Interviewer: The target is a lipid/polyisoprenoid-binding YceI-like domain-containing protein from Alphaproteobacteria, and the binder is a nanobody. The site mixes greasy aromatic side chains with several acidic ones. How does one surface satisfy both? Here are the two chains, each numbered sequentially from its first residue.
Target: MLRITTFALALGLSTTLALAAATDPAPTGTYKTDPSHSSLSWSFDHSGLSHYTARFTKVDARLDWKPEQPETSTLSVAIDPLSVRTDYPWPEKVDFDAEIGTGETFLAAKPITFVSKTIHVTGENTGTVEGLLTFRGETHPATLDVTFNGSMAKHPRMGVPKIGFSATGRIRRSEWGLDFAIPELGDIITIAVETQMVPADHSF
Starting nanobody: EVKLVESGGGLVQPGGSLRLSCAASGSDFSLEVMGWYRQTPGKQRDLVADIGSYGSTNYGDSVKGRFTISRDNTKNTVYLQMNSLKPEDTAVYYCYGLPEVMLHYWGQGTQVTVSS

The two are predicted to dock like this:
């Protein structure tokens, strides 16, 4: 029993050292979204009864990451409006993804972009990204509330750096001319993002 | 499946009034939202007004105070009372309907012309 305890302690130490190496911070550099570990969803109040929720499946972000001076980092995001996915349960009745993506009164097939202007650190692992959001051909200010979840200088399986973020945002869709059915369909769109990012030159 | 039929368009002098109607018919369901967009040639459609099934109203800035939207849920009909009409109100007016969640149904459009 006593000699087994000494062996278990040695294993515990080796495990701790491996975890510490795996959590070394990702370096300064340019990063892009890993599409297999990235999601963006959006929701709005529907009739006071639920929050209608859908997603975009093609979200390409570029981050110039400066971990020692995070507020000097820059972020740009491009979203394909035709990548909207509602999972509408009766697609044989209507192609609702296409209605939202292409409809003149919806996204109008116009590019969706966000470009950072000001990044503020608000806590140990939290910050805000203020920037300009463009959709429907209209550009207005928007803010993301971001949590830094951690990074790895060398991911155990991929062998490259990885960075993890969670983000939320809120916009008033009427500011971009998406103004029908208010208030029956809520004016506030809530945005939720989960992402892992890899070096911009990584090949998938 | 849902059919929207507009009526009441026409030619009117500046300062005049028109009343548009749009009746919905078709499959056995009610429309959650009914309303109006308008379009001039070469421009995208602009929201004029819409109204929810419980009476919530929503107006475009350029028509607020001059136009009044109402609906009769028992007839699936929406009305647009247009007062103090201006030349810039000249457009094709499209009725639209939004059933329970998702699909915009469109009428054929009715021409409104405001000129002396």
């Amino acid at each position: 029993m006593l000699r087994i305890t000494t062996f278990a302690l040695a294993l515990g130490l080796s495990t701790t050292l491996a975890l510490a190496a795996a959590t070394d911070p990702a370096p300064t550099g340019t990063y892009k979204t890993d599409p297999s570990h990235s999601s963006l969803s959006w929701s709005f109040d529907h009739s006071g009864l639920s929050h209608y929720t859908a997603r975009f499946t093609k979200v390409d972000a570029r981050l110039d990451w400066k971990p020692e001076q995070p507020e000097t980092s820059t972020l740009s995001v491009a979203i394909d409006p035709l990548s909207v996915r509602t999972d509408y349960p009766w697609p044989e009745k209507v192609d609702f993804d296409a209605e939202i993506g292409t409809g003149e009164t919806f996204l109008a097939a116009k590019p969706i972009t966000f470009v950072s202007k000001t990044i503020h650190v608000t806590g140990e692992n939290t910050g805000t990204v203020e920037g300009l959001l463009t959709f429907r051909g209209e550009t207005h200010p928007a803010t993301l509330d971001v949590t830094f979840n951690g990074s790895m200088a060398k991911h155990p399986r991929m062998g490259v750096p990885k960075i993890g973020f969670s983000a939320t945002g809120r916009i008033r869709r009427s500011e971009w001319g998406l103004d029908f059915a208010i208030p029956e369909l809520g004016d506030i769109i809530t945005i939720a993002v989960e992402t892992q990012m890899v070096p911009a030159d990584h090949s998938f | 499946e849902v059919k929207l039929v507009e009526s009441g368009g026409g030619l009117v002098q500046p300062g005049g009034s028109l009343r548009l109607s749009c009746a919905a018919s078709g499959s056995d369901f009610s429309l959650e939202v009914m309303g109006w967009y308008r379009q001039t040639p070469g421009k995208q459609r602009d929201l004029v007004a819409d109204i929810g099934s419980y009476g919530s109203t929503n107006y475009g800035d350029s028509v607020k105070g001059r136009f009044t939207i109402s609906r009769d849920n028992t007839k699936n009909t929406v009305y647009l009372q247009m007062n103090s009409l201006k030349p810039e109100d000249t457009a094709v007016y499209y009725c639209y309907g939004l059933p329970e969640v998702m699909l915009h149904y469109w009428g054929q459009g009715t021409q409104v012309t405001v000129s002396s």

Designer: That is the chemical problem: cover the grease without burying unpaired charge or crowding the loops. Everything here, structures and outcomes alike, is computed by a structural model, plausible but not tested by experiment. The starting nanobody is the first working design. Its CDR3 lies over target residues Tyr52, Phe96, Phe106 and Phe180, while CDR1 and CDR2 meet the loop from Asp179 to Glu184.

Interviewer: Take CDR2 first, with D50N/S56N. What do those two positions do, and what happens?

Designer: Predicted binding is much weaker, so the working design stays. Binder Asp50 hydrogen-bonds to the backbone of target Ala181, and Ser56 packs against Pro183. The mutant has no dependable modelled pose, so its new contacts can't be read. Asn lacks Asp's negative charge, which may matter, but the swaps come together and neither can be blamed alone.

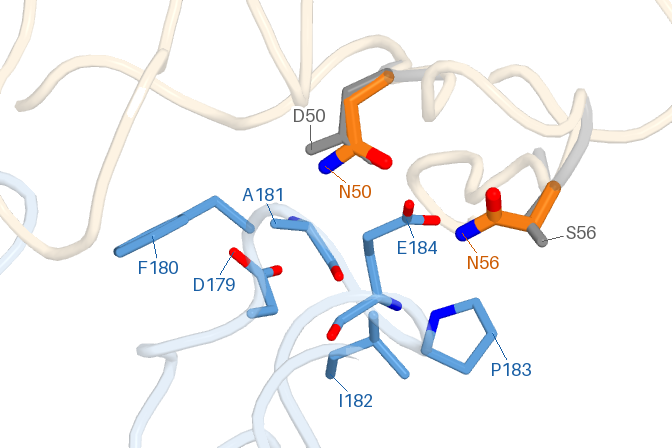
D50N/S56N laid onto the earlier design's pose, old side chains gray, new ones orange, and target residues Asp179, Phe180, Ala181, Ile182, Pro183 and Glu184 blue. These views use one predicted model apiece and draw its polar contacts as dashes; the text counts only contacts that most of the models share.

Interviewer: And in CDR3, Y96D/M102A?

Designer: It is a far poorer predicted binder, and it is set aside. Tyr96 only grazes target Phe180 and Ala181, whereas Met102 packs on Tyr52 and Phe96. Again the model settles on no reliable pose. Probably the pair gives up too much nonpolar surface, though the split between the swaps is unknown.

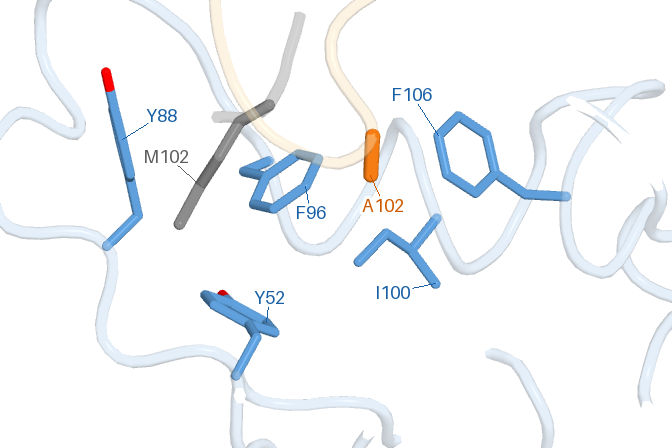
M102A laid onto the earlier design's pose, with target residues Tyr52, Tyr88, Phe96, Ile100 and Phe106.

Interviewer: Now V33T/G52L, one swap in CDR1 and one in CDR2.

Designer: The modelled interaction gets much weaker, and the working design is unchanged. Val33 packs on target Ala181 and Glu184; Thr33 keeps only a faint touch on Ala181. Leu52 does gain packing on Glu184, and binder Arg45 gains a salt bridge with Glu104, but Leu47 loses Phe180 and Ser56 loses Pro183. Thr is more polar than Val, which may suit this spot less; the pairing leaves that open.

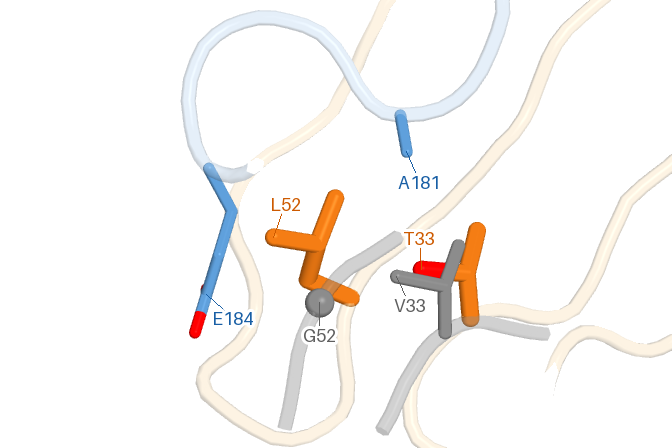
V33T/G52L, with target residues Ala181 and Glu184.

Interviewer: What about a single swap in CDR3, L103D?

Designer: Predicted binding is weaker, so Leu103 stays. Leu103 packs on target Val94 and Glu99. Asp103 actually picks up hydrogen bonds, to Thr105, to the backbone of Glu104 and, through its own backbone, to Glu99. The likely cost is negative charge set near the target's Glu99 and Glu104. Contacts from Tyr37, Leu47 and Ser56 also disappear.

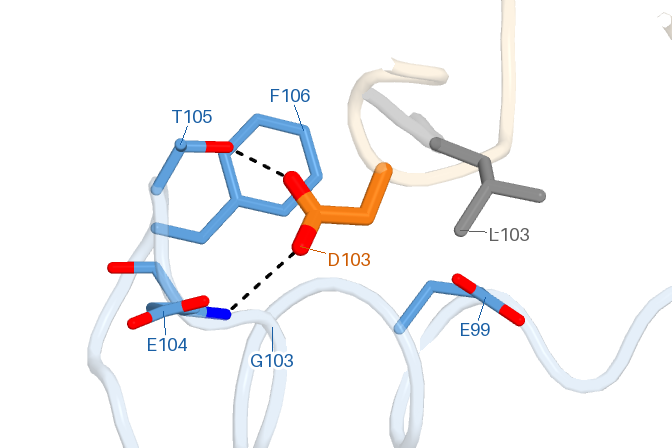
L103D with the old binder laid onto the new pose, and target residues Glu99, Gly103, Glu104, Thr105 and Phe106.

Interviewer: Back in CDR2, consider G52Y/S56G.

Designer: This mutant is a much poorer predicted binder and goes no further. Gly52 barely reaches target Glu184, and Ser56 packs on Pro183. No trustworthy pose emerges for the mutant. A bulky Tyr in place of Gly may crowd the loop, but losing the Ser56 side chain could contribute too.

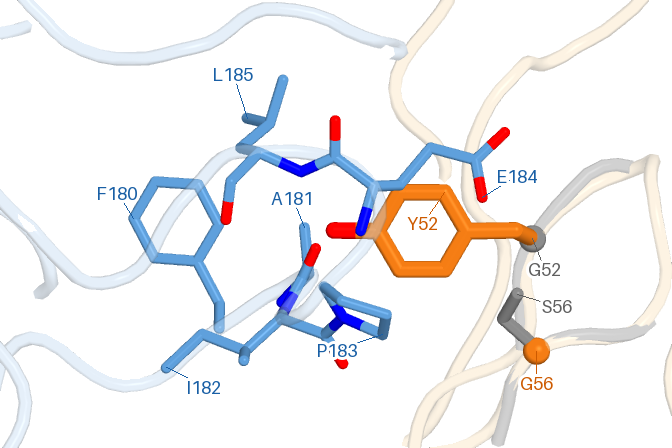
G52Y/S56G laid onto the earlier design's pose, with target residues Phe180, Ala181, Ile182, Pro183, Glu184 and Leu185.

Interviewer: Does D50Y/S56I, which brings in larger side chains, behave differently?

Designer: No, predicted binding is again much weaker, and the working design holds. Asp50's hydrogen bond to the backbone of Ala181 and Ser56's packing on Pro183 are the contacts at stake, and the model offers no firm replacement. Both newcomers are bulkier and carry no charge, which may fit this loop badly. Their separate effects can't be told apart.

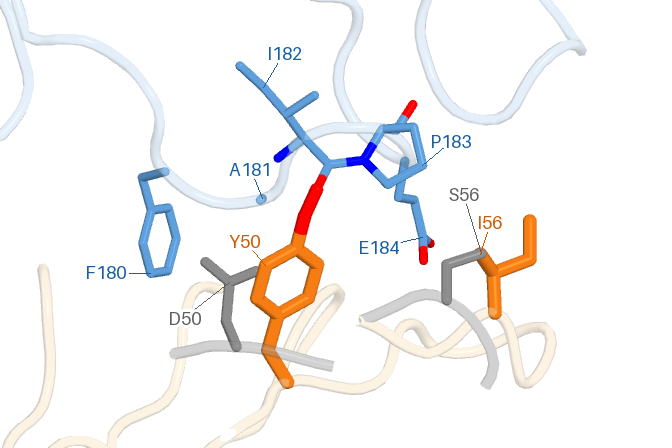
D50Y/S56I, with target residues Phe180, Ala181, Ile182, Pro183 and Glu184.

Interviewer: Then M102N/H104K, both in CDR3.

Designer: The modelled interaction becomes far weaker, so neither swap is kept. Met102 sits on target Tyr52 and Phe96, and His104 on Phe106 and Phe180. The mutant's pose is too uncertain to read. Asn and Lys are a polar and a charged side chain facing mostly aromatic neighbors, a probable mismatch for the pair.

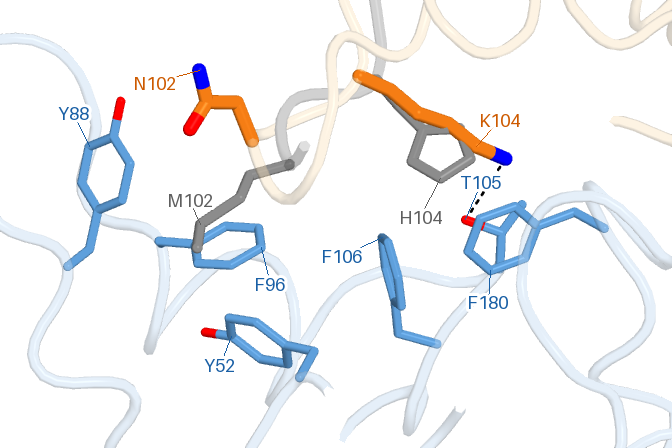
M102N/H104K, with target residues Tyr52, Tyr88, Phe96, Thr105, Phe106 and Phe180.

Interviewer: V33M tests CDR1 alone. What does it do?

Designer: It makes a much poorer predicted binder, and Val33 remains. Met33 still packs on target Ala181 and Glu184, just as Val33 does; the one listed loss is Ser56's packing on Pro183. The contacts don't explain so large a drop. Met's greater length may be hard to accommodate.

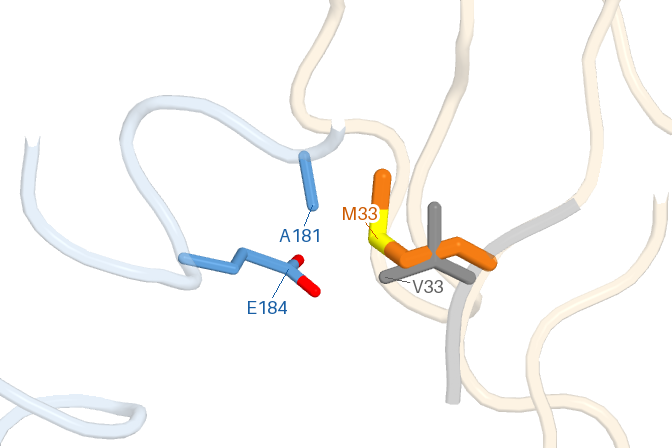
V33M, with target residues Ala181 and Glu184.

Interviewer: Next is a CDR3 pair, E100D/H104M.

Designer: Predicted binding is stronger, and this mutant becomes the working design. Position 100 just brushes target His46 before and after. His104 packs on Phe106 and Phe180; Met104 keeps Phe180 and trades Phe106 for Thr105. Ser56 also gains a hydrogen bond to Glu184. Met is less polar than His, which may suit Phe180, but the pair shares the credit.

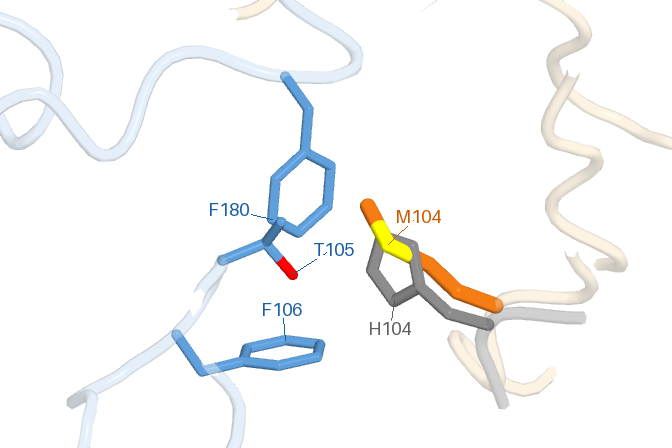
H104M, with target residues Thr105, Phe106 and Phe180.

Interviewer: On that background, L103R puts a positive charge at a position already tried with a negative one.

Designer: The modelled interaction is essentially unchanged, so the working design keeps Leu103. Arg103 retains the packing on target Val94 and Glu99 and adds a salt bridge with Glu99, as opposite charges would allow. Ser56's hydrogen bond to Glu184 vanishes, which may offset the gain.

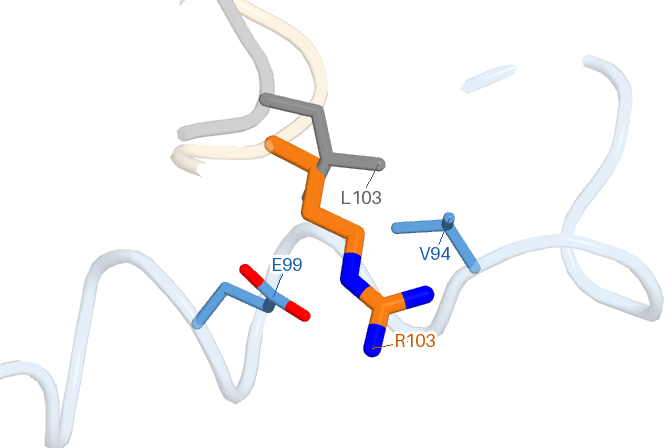
L103R, with target residues Val94 and Glu99.

Interviewer: And M104W, a large aromatic in CDR3?

Designer: It is a poorer predicted binder, and Met104 stays. Trp104 holds on to target Thr105 and Phe180 and adds Phe106, so its own contacts grow. Elsewhere, Ser56 loses its hydrogen bond to Glu184 and Val101 its packing on Tyr88. Trp's bulk may disturb those neighbors.

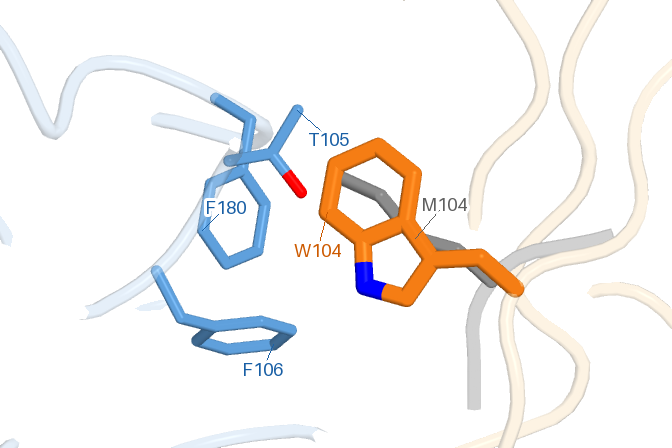
M104W, with target residues Thr105, Phe106 and Phe180.

Interviewer: P99Q changes a CDR3 residue with no steady target contact. Does it matter?

Designer: It does: predicted binding is stronger, and Gln99 is carried forward. Gln99 makes no steady contact either, so any benefit is presumably indirect. Asp100 now packs on and hydrogen-bonds to target Tyr88, and Val101's backbone hydrogen-bonds to His46. In exchange, Ser56 loses its hydrogen bond to Glu184, Val101 its packing on Tyr88, and Met102 its packing on Tyr52.

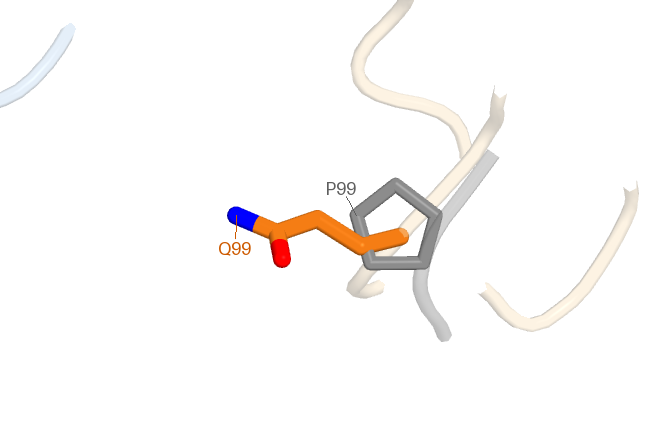
P99Q, with no target residue close enough to be drawn.

Interviewer: Position 103 again, now as L103P.

Designer: The mutant is a better predicted binder and becomes the working design. Leu103 packs on target Val94 and Phe96 in this background; Pro103 packs on Thr105 and Phe180 instead. Pro is compact and nonpolar, which may suit Phe180. Around it, Ser56 regains its hydrogen bond to Glu184, Gln99 reaches Phe96, and Asp100's backbone bonds to His46. Asp100's contacts with Tyr88 and Val101's backbone bond to His46 are lost.

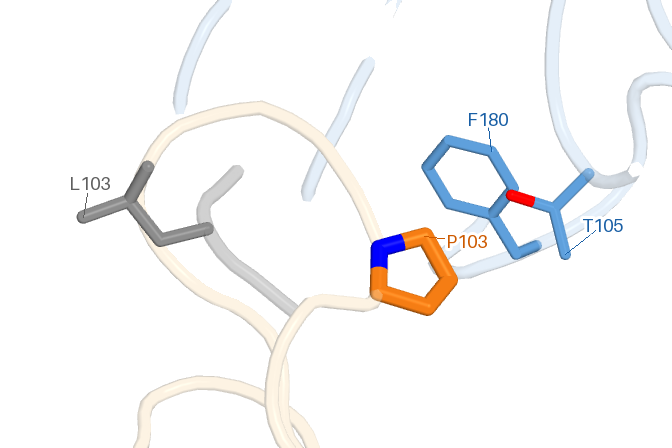
L103P with the old binder laid onto the new pose, and target residues Thr105 and Phe180.

Interviewer: What of Q99R/V101I, also in CDR3?

Designer: Predicted binding stays about level, so the pair isn't adopted. Arg99 moves from target Phe96 to Val94. Ile101 keeps Val101's packing on Phe44, Tyr52 and Phe96 and adds Ile100. Val and Ile are both nonpolar, so that swap is plausibly mild, though one effect could mask the other.

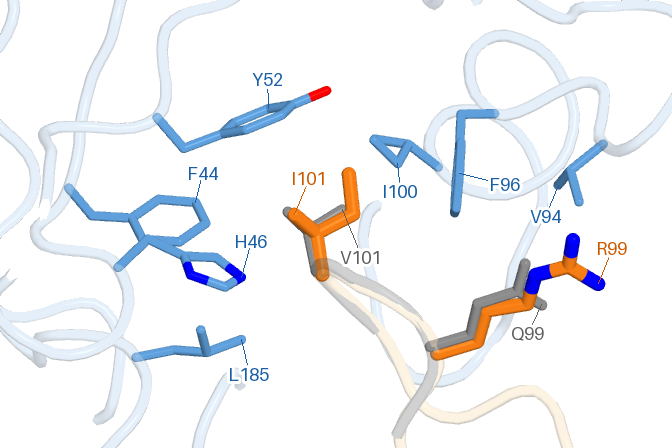
Q99R/V101I, with target residues Phe44, His46, Tyr52, Val94, Phe96, Ile100 and Leu185.

Interviewer: Y96Q isolates the CDR3 position paired earlier with Met102.

Designer: The modelled interaction gets much weaker, and Tyr96 stays. Its light touch on target Phe180 and Ala181 is lost, as is Leu47's packing on Phe180. Gln99 gains a hydrogen bond to Tyr88 and Met104 gains packing on Val94, without rescuing the prediction. The missing aromatic ring is a likely reason.

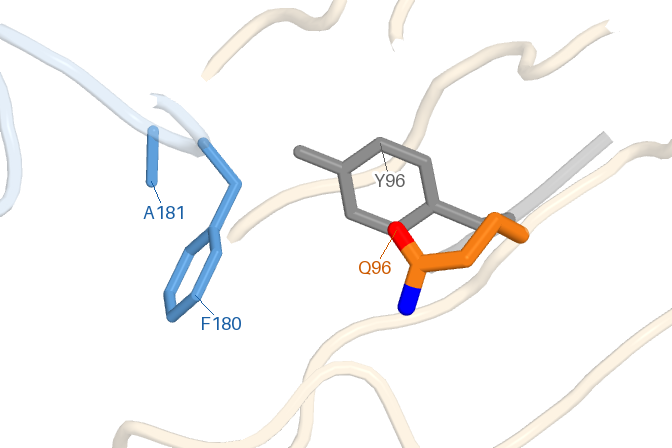
Y96Q, with target residues Phe180 and Ala181.

Interviewer: Y96F keeps the ring but drops the hydroxyl. How does it fare?

Designer: It is about as good a predicted binder as the working design, which therefore stays put. Phe96 also lacks a steady target contact, and Glu32 loses its hydrogen bond to target Ser47. Beside Y96Q, this suggests the aromatic character matters more than the hydroxyl.

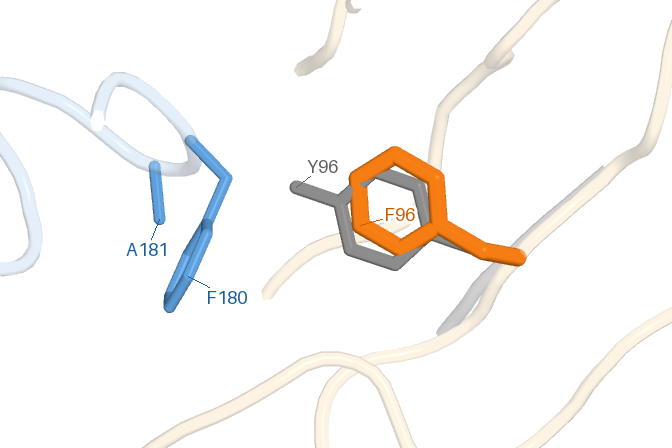
Y96F, with target residues Phe180 and Ala181.

Interviewer: And D50E/L98I, one swap in CDR2 and one in CDR3, both conservative on paper?

Designer: Predicted binding is much weaker, and the pair is dropped. Glu50 keeps the hydrogen bond to the backbone of Ala181 and adds packing on Phe180. Ile98 keeps Phe180 but trades Leu185 for Ala181. Meanwhile Glu32 loses Ser47, Leu47 loses Phe180, and Ser56 loses Pro183. Glu's extra length may upset the fit, but the swaps aren't separated.

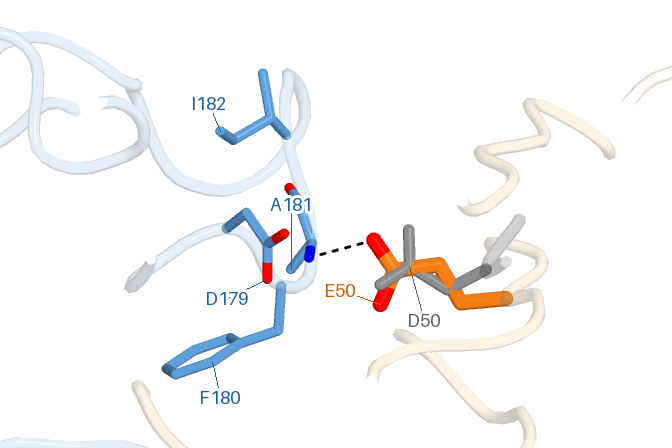
D50E, with target residues Asp179, Phe180, Ala181 and Ile182.

Interviewer: Which design stands at the end?

Designer: The L103P mutant, which also carries E100D/H104M and P99Q. It is a far better predicted binder than the starting nanobody.
Final design: EVKLVESGGGLVQPGGSLRLSCAASGSDFSLEVMGWYRQTPGKQRDLVADIGSYGSTNYGDSVKGRFTISRDNTKNTVYLQMNSLKPEDTAVYYCYGLQDVMPMYWGQGTQVTVSS

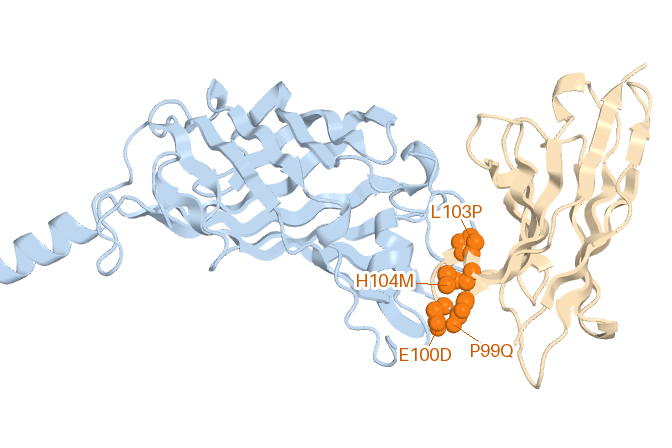
The whole final complex, target pale blue and binder pale orange, with side chains that differ from the start as orange spheres.

Interviewer: So what does this target want from a binder?

Designer: The predictions favor a compact, nonpolar Val at 33; V33M alone is costly despite similar contacts. They favor keeping Asp50 and Ser56 against the loop from Ala181 to Glu184, though every swap there comes in a pair. Gly52 also looks best left small, with the same caveat.

In CDR3, position 96 wants an aromatic ring, Tyr or Phe. Nonpolar side chains at 101 and 102 cover Phe44, Tyr52 and Phe96; Met102 is changed only in pairs, so its own weight is uncertain. Leu98 is likewise untested alone. At 103, Pro is favored, Arg is tolerated in place of Leu, and Asp is best avoided near Glu99 and Glu104. At 104, Met is favored over the bulkier Trp, while its advantage over His rests on a paired swap. Gln99 helps, apparently through its neighbors.

The broader lesson is that more contacts don't guarantee stronger predicted binding: L103D and M104W both gain some and still fall behind.